# Side-chain requirements of a minibinder against TusB

The starting design is a 92-residue minibinder that lays several β-strands against a helical surface of TusB, a protein from Gammaproteobacteria. All structures and binding effects described here are computed predictions, not experimental measurements.

Target sequence: MLFTVSHSPYHCDLSALLRLVTSEDAILFLQDGVMAVLKNSESLNLLLNNQASLFVLEDDVIARGLCGQISDSAMLIGYTHFVDLTLKHQQQLAW

Starting binder: GRYLYLFQIDPSPDEPGFQFVPVEAEEPAPRPRFDVTIPSRRPGAPDRTLTVEVDNADPPREPGAYRKITVTVRDARTGRTYTAEGIVLRLN

A model of the two together, with the target as the first chain:
């Protein structure tokens, strides 16, 4: 399943999300959700204890002036990779 | 050239959460229109059939480039019409 996180960790419950996620799932952070994977963030510590693949949309990082502040544990991706994720996973869940 | 559209389809009262729907097209049109089907998450429930019309299809000229677009979505079952966002990506 592809999980999409478009809200800041201050406006959504990432702990609840991580109870649903398996190692076969992907989490894509986009829009304000990119805040969840900032270096040294509290939300990042929760995410690193999970086996899901972490992706972050680079365009939304750039738009917020956060270049260089995203954890190396999340893969920066463009829209081509975003489309590939939507095709690889038959189901999506927007958190 | 080849183009990929990625539509961000807003949640409905019956189906919470956004869905990101990819559609491939070979030729640009001024106002491209697509019929898309979103599978229902609930077993036995009907799929959502939507008509998506791109309001401003100014596709990029360079391969690998993209543009943000606004679309008009019509739900065939409910007759609801709303605006949504997406992107158009040029593949080649």
């Amino acid at each position: 399943m592809l999980f999409t996180v478009s809200h800041s960790p201050y406006h959504c419950d990432l702990s609840a999300l991580l109870r649903l996620v398996t190692s076969e799932d992907a989490i894509l952070f986009l829009q304000d959700g990119v805040m969840a994977v900032l270096k040294n963030s509290e939300s990042l510590n929760l995410l690193l204890n999970n086996q899901a693949s972490l992706f972050v949309l680079e365009d939304d990082v750039i738009a917020r002036g956060l270049c260089g502040q995203i954890s190396d544990s999340a893969m920066l991706i463009g829209y081509t990779h975003f489309v590939d994720l939507t095709l690889k996973h038959q189901q999506q869940l927007a958190w | 050239g080849r183009y990929l559209y990625l539509f961000q389809i807003d949640p409905s009262p019956d189906e919470p959460g956004f869905q990101f729907v990819p559609v491939e097209a070979e030729e640009p049109a001024p106002r491209p229109r697509f019929d898309v089907t979103i599978p229902s998450r609930r077993p036995g429930a009907p799929d959502r059939t939507l008509t998506v019309e791109v309001d401003n299809a100014d596709p990029p000229r360079e391969p690998g480039a993209y543009r943000k677009i606004t679309v008009t979505v019509r739900d065939a079952r409910t007759g609801r019409t709303y605006t949504a966002e997406g992107i158009v990506l040029r593949l080649n």

Binder residues L4, L6, P22, I87 and L89 rest on the target helix that includes Y79 through L87. Binder F20 lies among target T4, L30 and F82, while binder Y66 reaches target D59 and Y79. Each variant is compared with the parent sequence, meaning the best design up to that point.

## The surface around target Y79

Binder I87, in strand 6, sits against target Y79. What does I87S do?

Result: Predicted binding is much weaker, and the binder has no reliable placement. Serine is small and polar, so it probably cannot cover the aromatic ring as isoleucine does.

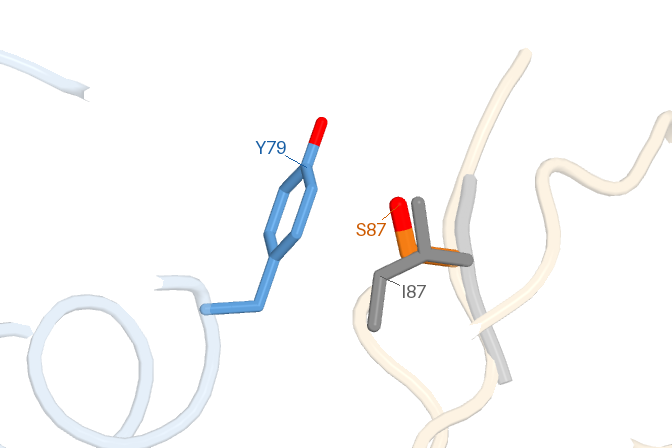
I87S overlaid on the parent's pose near target Y79, with the old side chain gray, the new one orange and target residues blue. Here and below, any dashes link polar atoms that lie close in one sampled model; the discussion ignores those that don't recur across predictions.

Binder L6 touches target F82 and V83, Y66 touches D59 and Y79, I87 touches Y79, and L89 touches T80. How does L6K/Y66I/I87L/L89Q fare?

Result: The combination is computed to be highly unfavorable, with no dependable bound arrangement. Putting lysine and glutamine at packing positions is a plausible cause, but this variant cannot separate the four substitutions.

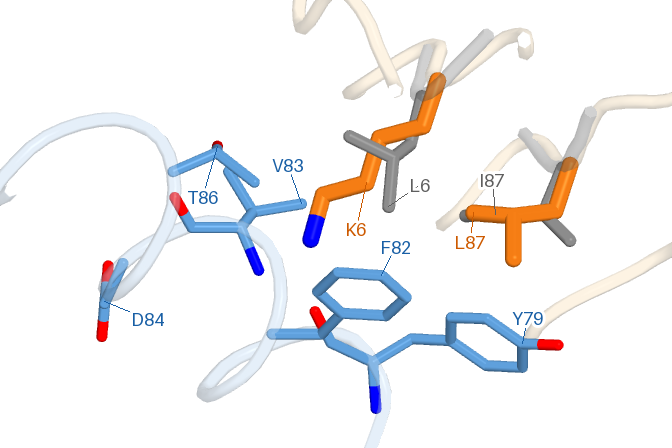
L6K and I87L on the parent's pose, with target Y79, F82, V83, D84 and T86.

What happens with L89S alone, which replaces the strand 6 leucine resting on target T80?

Result: Predicted affinity decreases sharply, and the binding geometry becomes uncertain. Serine likely lacks the reach and nonpolar surface needed to meet the helix.

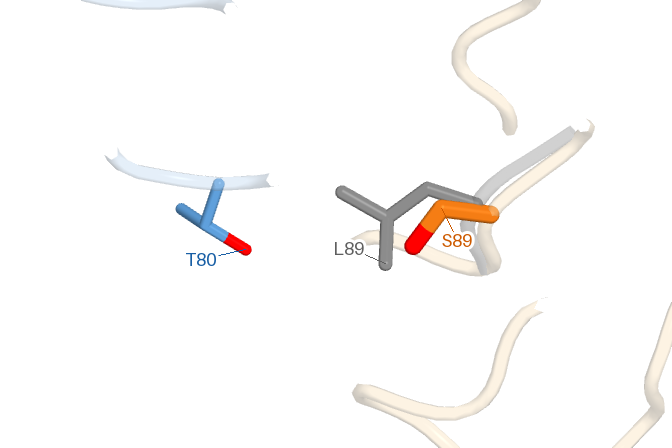
L89S on the parent's pose, beside target T80.

Binder Y66, in strand 5, hydrogen-bonds to target D59 and lies against both D59 and Y79. What is the effect of Y66Q?

Result: This variant underperforms in silico, and its contacts cannot be assigned with confidence. Glutamine can still form hydrogen bonds, which suggests that tyrosine's ring is part of its value.

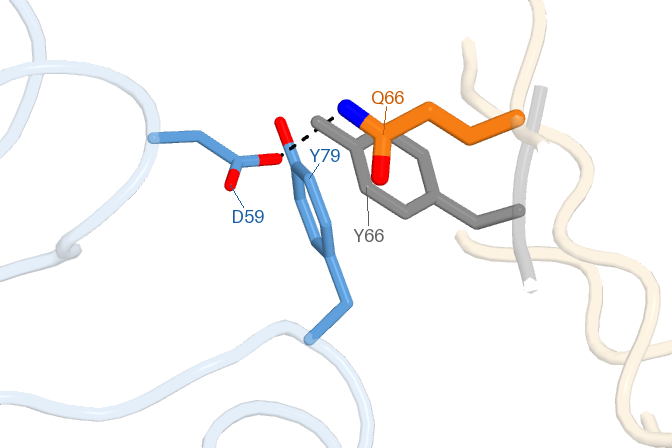
Y66Q with target D59 and Y79.

## Binder loops at the periphery

Binder L91 lies in a loop and makes no persistent contact with TusB. Does L91R matter?

Result: Predicted binding is stronger, and L91R enters the parent sequence. The arginine has no persistent target partner either, so the contacts do not explain the gain.

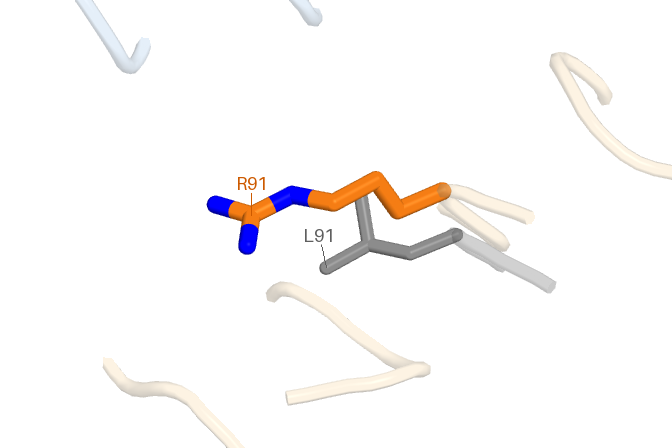
L91R, with no target residue near enough to draw.

Binder E27 is another loop residue without a regular target partner. What follows from the charge reversal E27R?

Result: Predicted affinity is essentially unchanged, and the substitution is not kept. R27 also stays out of the interface, which probably makes its charge unimportant.

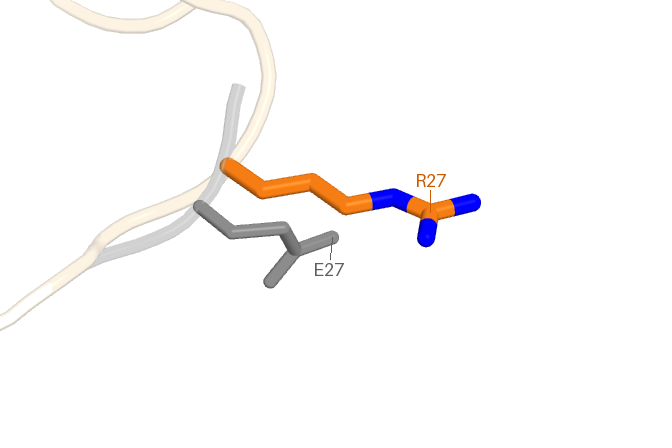
E27R, with no target residue in drawing range.

## The strands facing the target helix

In binder strand 1, L4 meets target V83, L6 meets F82 and V83, and Q8 grazes Q31. In strand 6, I87 meets target Y79. How does L4P/L6Q/Q8I/I87L compare with the parent sequence?

Result: It is predicted to destabilize the complex severely, and no convincing docking emerges. Proline may disrupt the strand, and glutamine may be costly to bury, though neither effect is isolated here.

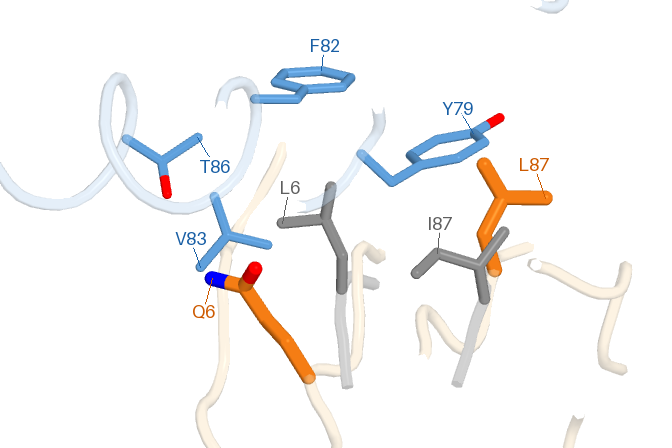
L6Q and I87L on the parent's pose, with target Y79, F82, V83 and T86.

In the current parent sequence, binder Y66 rests against target D59 and Y79. What does Y66V change?

Result: Predicted affinity decreases. Valine still touches Y79 but no longer reaches D59, so a short nonpolar side chain appears to do only part of tyrosine's job.

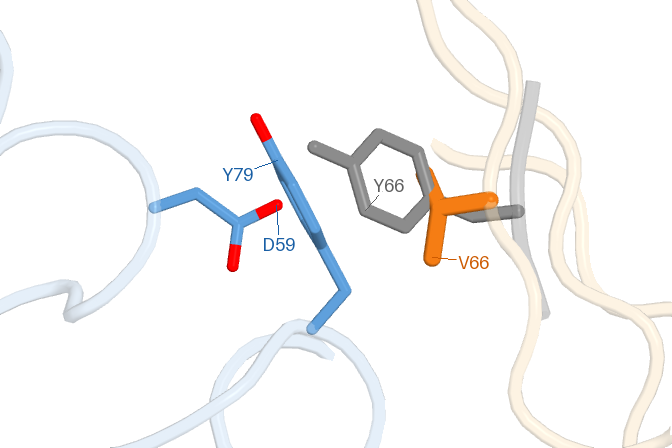
Y66V beside target D59 and Y79.

Binder L6 nestles against target F82 and V83. How does the complex respond to L6R?

Result: The substitution is computed to be strongly unfavorable, leaving the binder's position unresolved. These nonpolar target residues probably offer nothing to compensate for burying a charge.

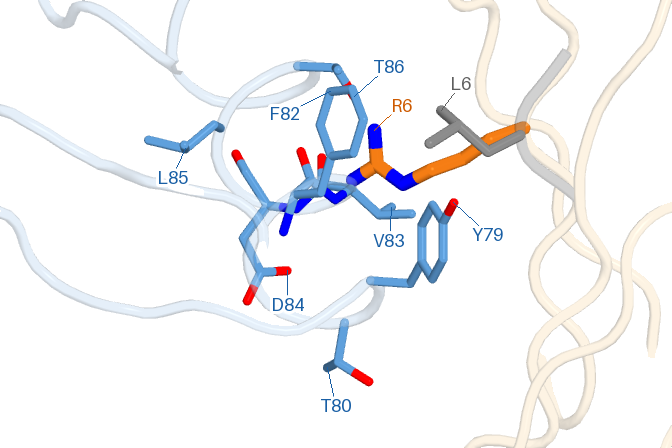
L6R on the parent's pose, among target Y79, T80, F82, V83, D84, L85 and T86.

I87L exchanges the binder isoleucine on target Y79 for its isomer. What does this substitution do by itself?

Result: Predicted binding is far weaker, with no trustworthy bound orientation. Size and hydrophobicity hardly change, so the position seems to depend on isoleucine's shape or its β-strand preference. I87L could also have contributed to the losses in both earlier combinations.

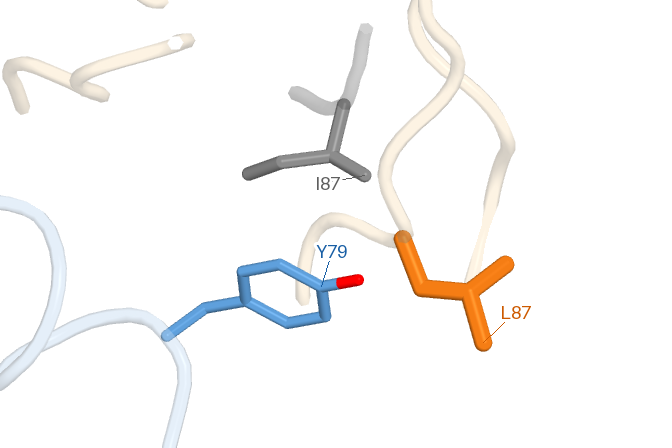
I87L on the parent's pose, next to target Y79.

Binder P22, in strand 2, contacts target T86 and L87. What is the outcome of P22Y?

Result: The variant underperforms badly in silico and cannot be placed reliably. A tyrosine ring may be too bulky for the space that proline fills, or the backbone may need proline's constraint.

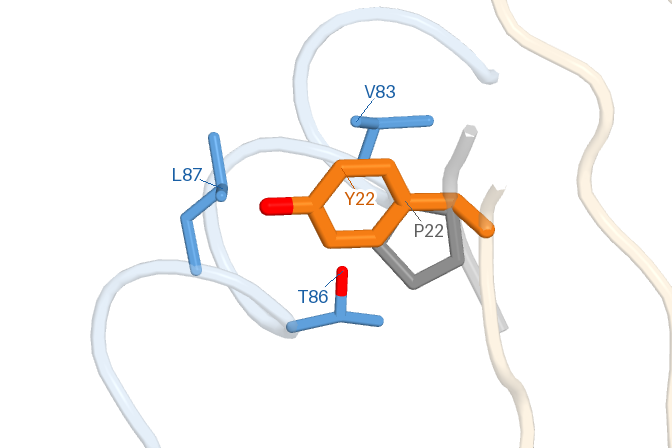
P22Y with target V83, T86 and L87.

Binder F20 lies among target T4, L30 and F82, and its backbone hydrogen-bonds to Q92. Binder L4 and L6 share target V83, L6 also meets F82, and Q8 brushes Q31. What does L4W/L6V/Q8Y/F20N do?

Result: Predicted affinity decreases steeply, and no clear binding mode remains. Losing the phenylalanine ring could leave a nonpolar patch uncovered, but the other substitutions may share the responsibility.

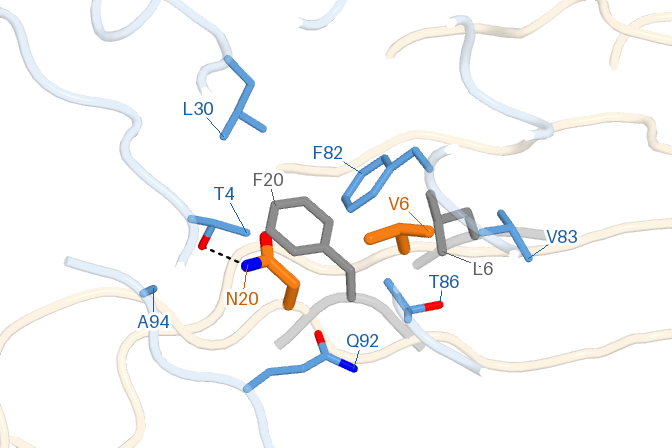
F20N and L6V with target T4, L30, F82, V83, T86, Q92 and A94.

How does L6I fare, replacing the binder leucine on target F82 and V83 with an isomer?

Result: It is predicted to destabilize the complex greatly, and the interface is no longer well defined. Together with L6R, this suggests that the site needs leucine's shape as well as its nonpolar character.

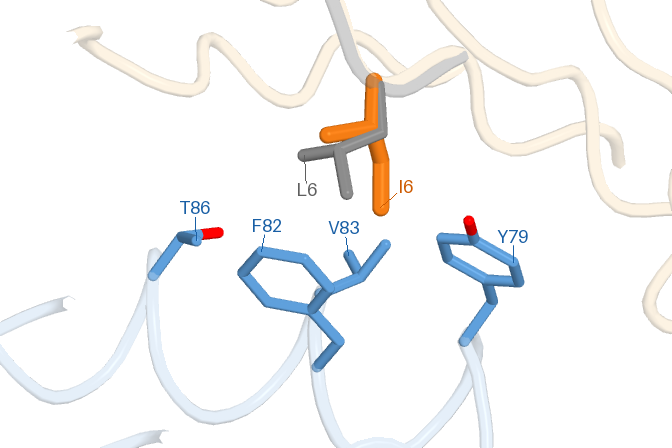
L6I on the parent's pose, with target Y79, F82, V83 and T86.

Binder L4 leans on target V83. What is the effect of L4T?

Result: Predicted binding is much stronger, and L4T joins L91R in the parent sequence. Threonine keeps the V83 contact. Elsewhere, binder L89 now reaches V83 too, and binder R91 forms a salt bridge with target D84. A smaller residue well suited to a strand may let this part of the sheet settle closer to the helix.

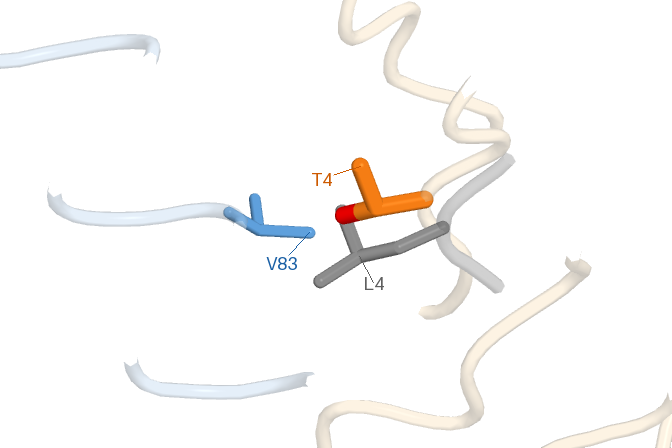
L4T against target V83.

## Loops and polar contacts

Binder R77 occupies a loop with no lasting target contact. Does R77A make a difference?

Result: The substitution is computed to be roughly neutral and is not carried forward. Alanine does not engage TusB either, consistent with a position outside the interface.

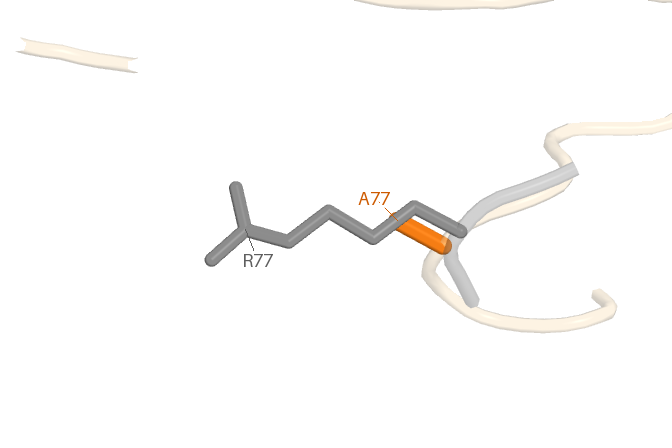
R77A, with no target residue close enough to show.

Binder I9, E15 and V88 lack consistent target contacts, and F18 only skims target A94. How does I9L/E15Q/F18P/V88L perform?

Result: It outperforms the parent sequence in silico, and all four substitutions are kept. Binder Q15 lies against target L93 and hydrogen-bonds to the backbone of A94, while binder P18 meets target S6. L9 and L88 still have no regular target partner.

Unchanged binder residues also gain contacts: Q8 hydrogen-bonds to target Q31, P16 rests on W95, and G17 forms a backbone-to-backbone hydrogen bond with A94. In exchange, binder F20 leaves target T4, and binder R41 loses its hydrogen bond to the Q92 backbone. The loop probably adopts a shape that better fits the target's C-terminal strand, but no single substitution can be credited.

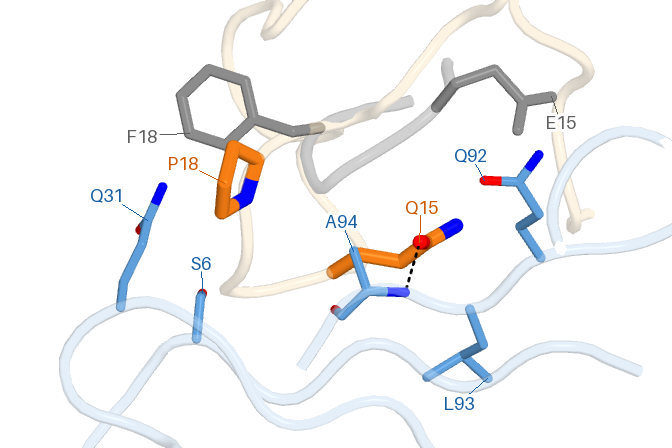
F18P and E15Q with target S6, Q31, Q92, L93 and A94.

Binder Y66 now hydrogen-bonds to target D59 while touching D59 and Y79. What does Y66R do?

Result: Predicted affinity decreases markedly, so Y66 stays. Arginine forms a salt bridge with D59 and retains the Y79 contact. However, the hydrogen bonds from binder Q8 to target Q31 and from binder Q15 to target A94 disappear, as does the contact of binder P16 with target W95. Accommodating arginine may shift the binder, trading several contacts elsewhere for a local charge pair.

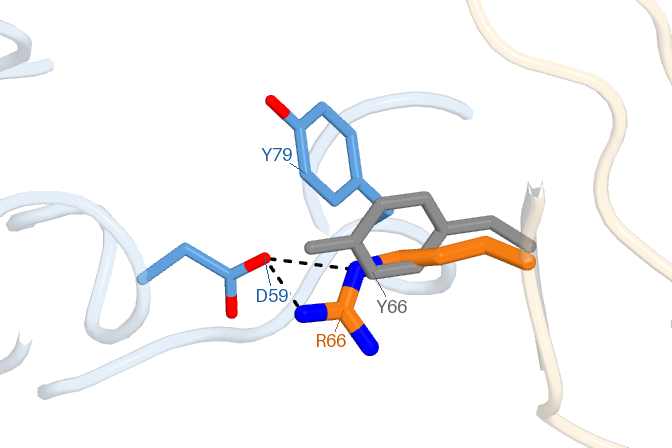
Y66R with target D59 and Y79.

## The whole interface

The best design carries L4T/I9L/E15Q/F18P/V88L/L91R. Its predicted binding is far stronger than that of the starting design, and its interface is modelled with confidence.

Final binder: GRYTYLFQLDPSPDQPGPQFVPVEAEEPAPRPRFDVTIPSRRPGAPDRTLTVEVDNADPPREPGAYRKITVTVRDARTGRTYTAEGILLRRN

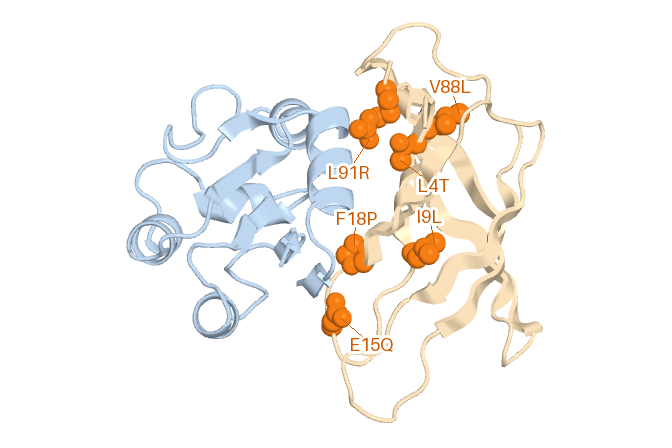
The final complex, with the target pale blue, the binder pale orange and side chains that differ from the start as orange spheres.

The predictions favor a precisely shaped nonpolar core against the TusB helix. Binder L6 covers target Y79, F82 and V83, I87 sits on Y79, and L89 spans Y79, T80 and V83. Compact P22 suits target T86 and L87. At binder position 66, tyrosine combines ring packing with a hydrogen bond to target D59 and is preferred to glutamine, valine and arginine. Binder F20 supplies an aromatic ring for target L30 and F82, although it is never substituted alone.

Around that core, the predictions favor a small threonine at binder position 4 and an arginine at 91 within reach of target D84. They also favor the set of substitutions that brings binder loop 15–18 against target S6 and L93–W95.

The changes to avoid, according to the predictions, are a charge at binder position 6, serine at 87 or 89, and a bulky ring at 22. Even exchanging leucine and isoleucine at 6 or 87 is computed to be highly unfavorable, so hydrophobicity alone is a poor guide to this surface.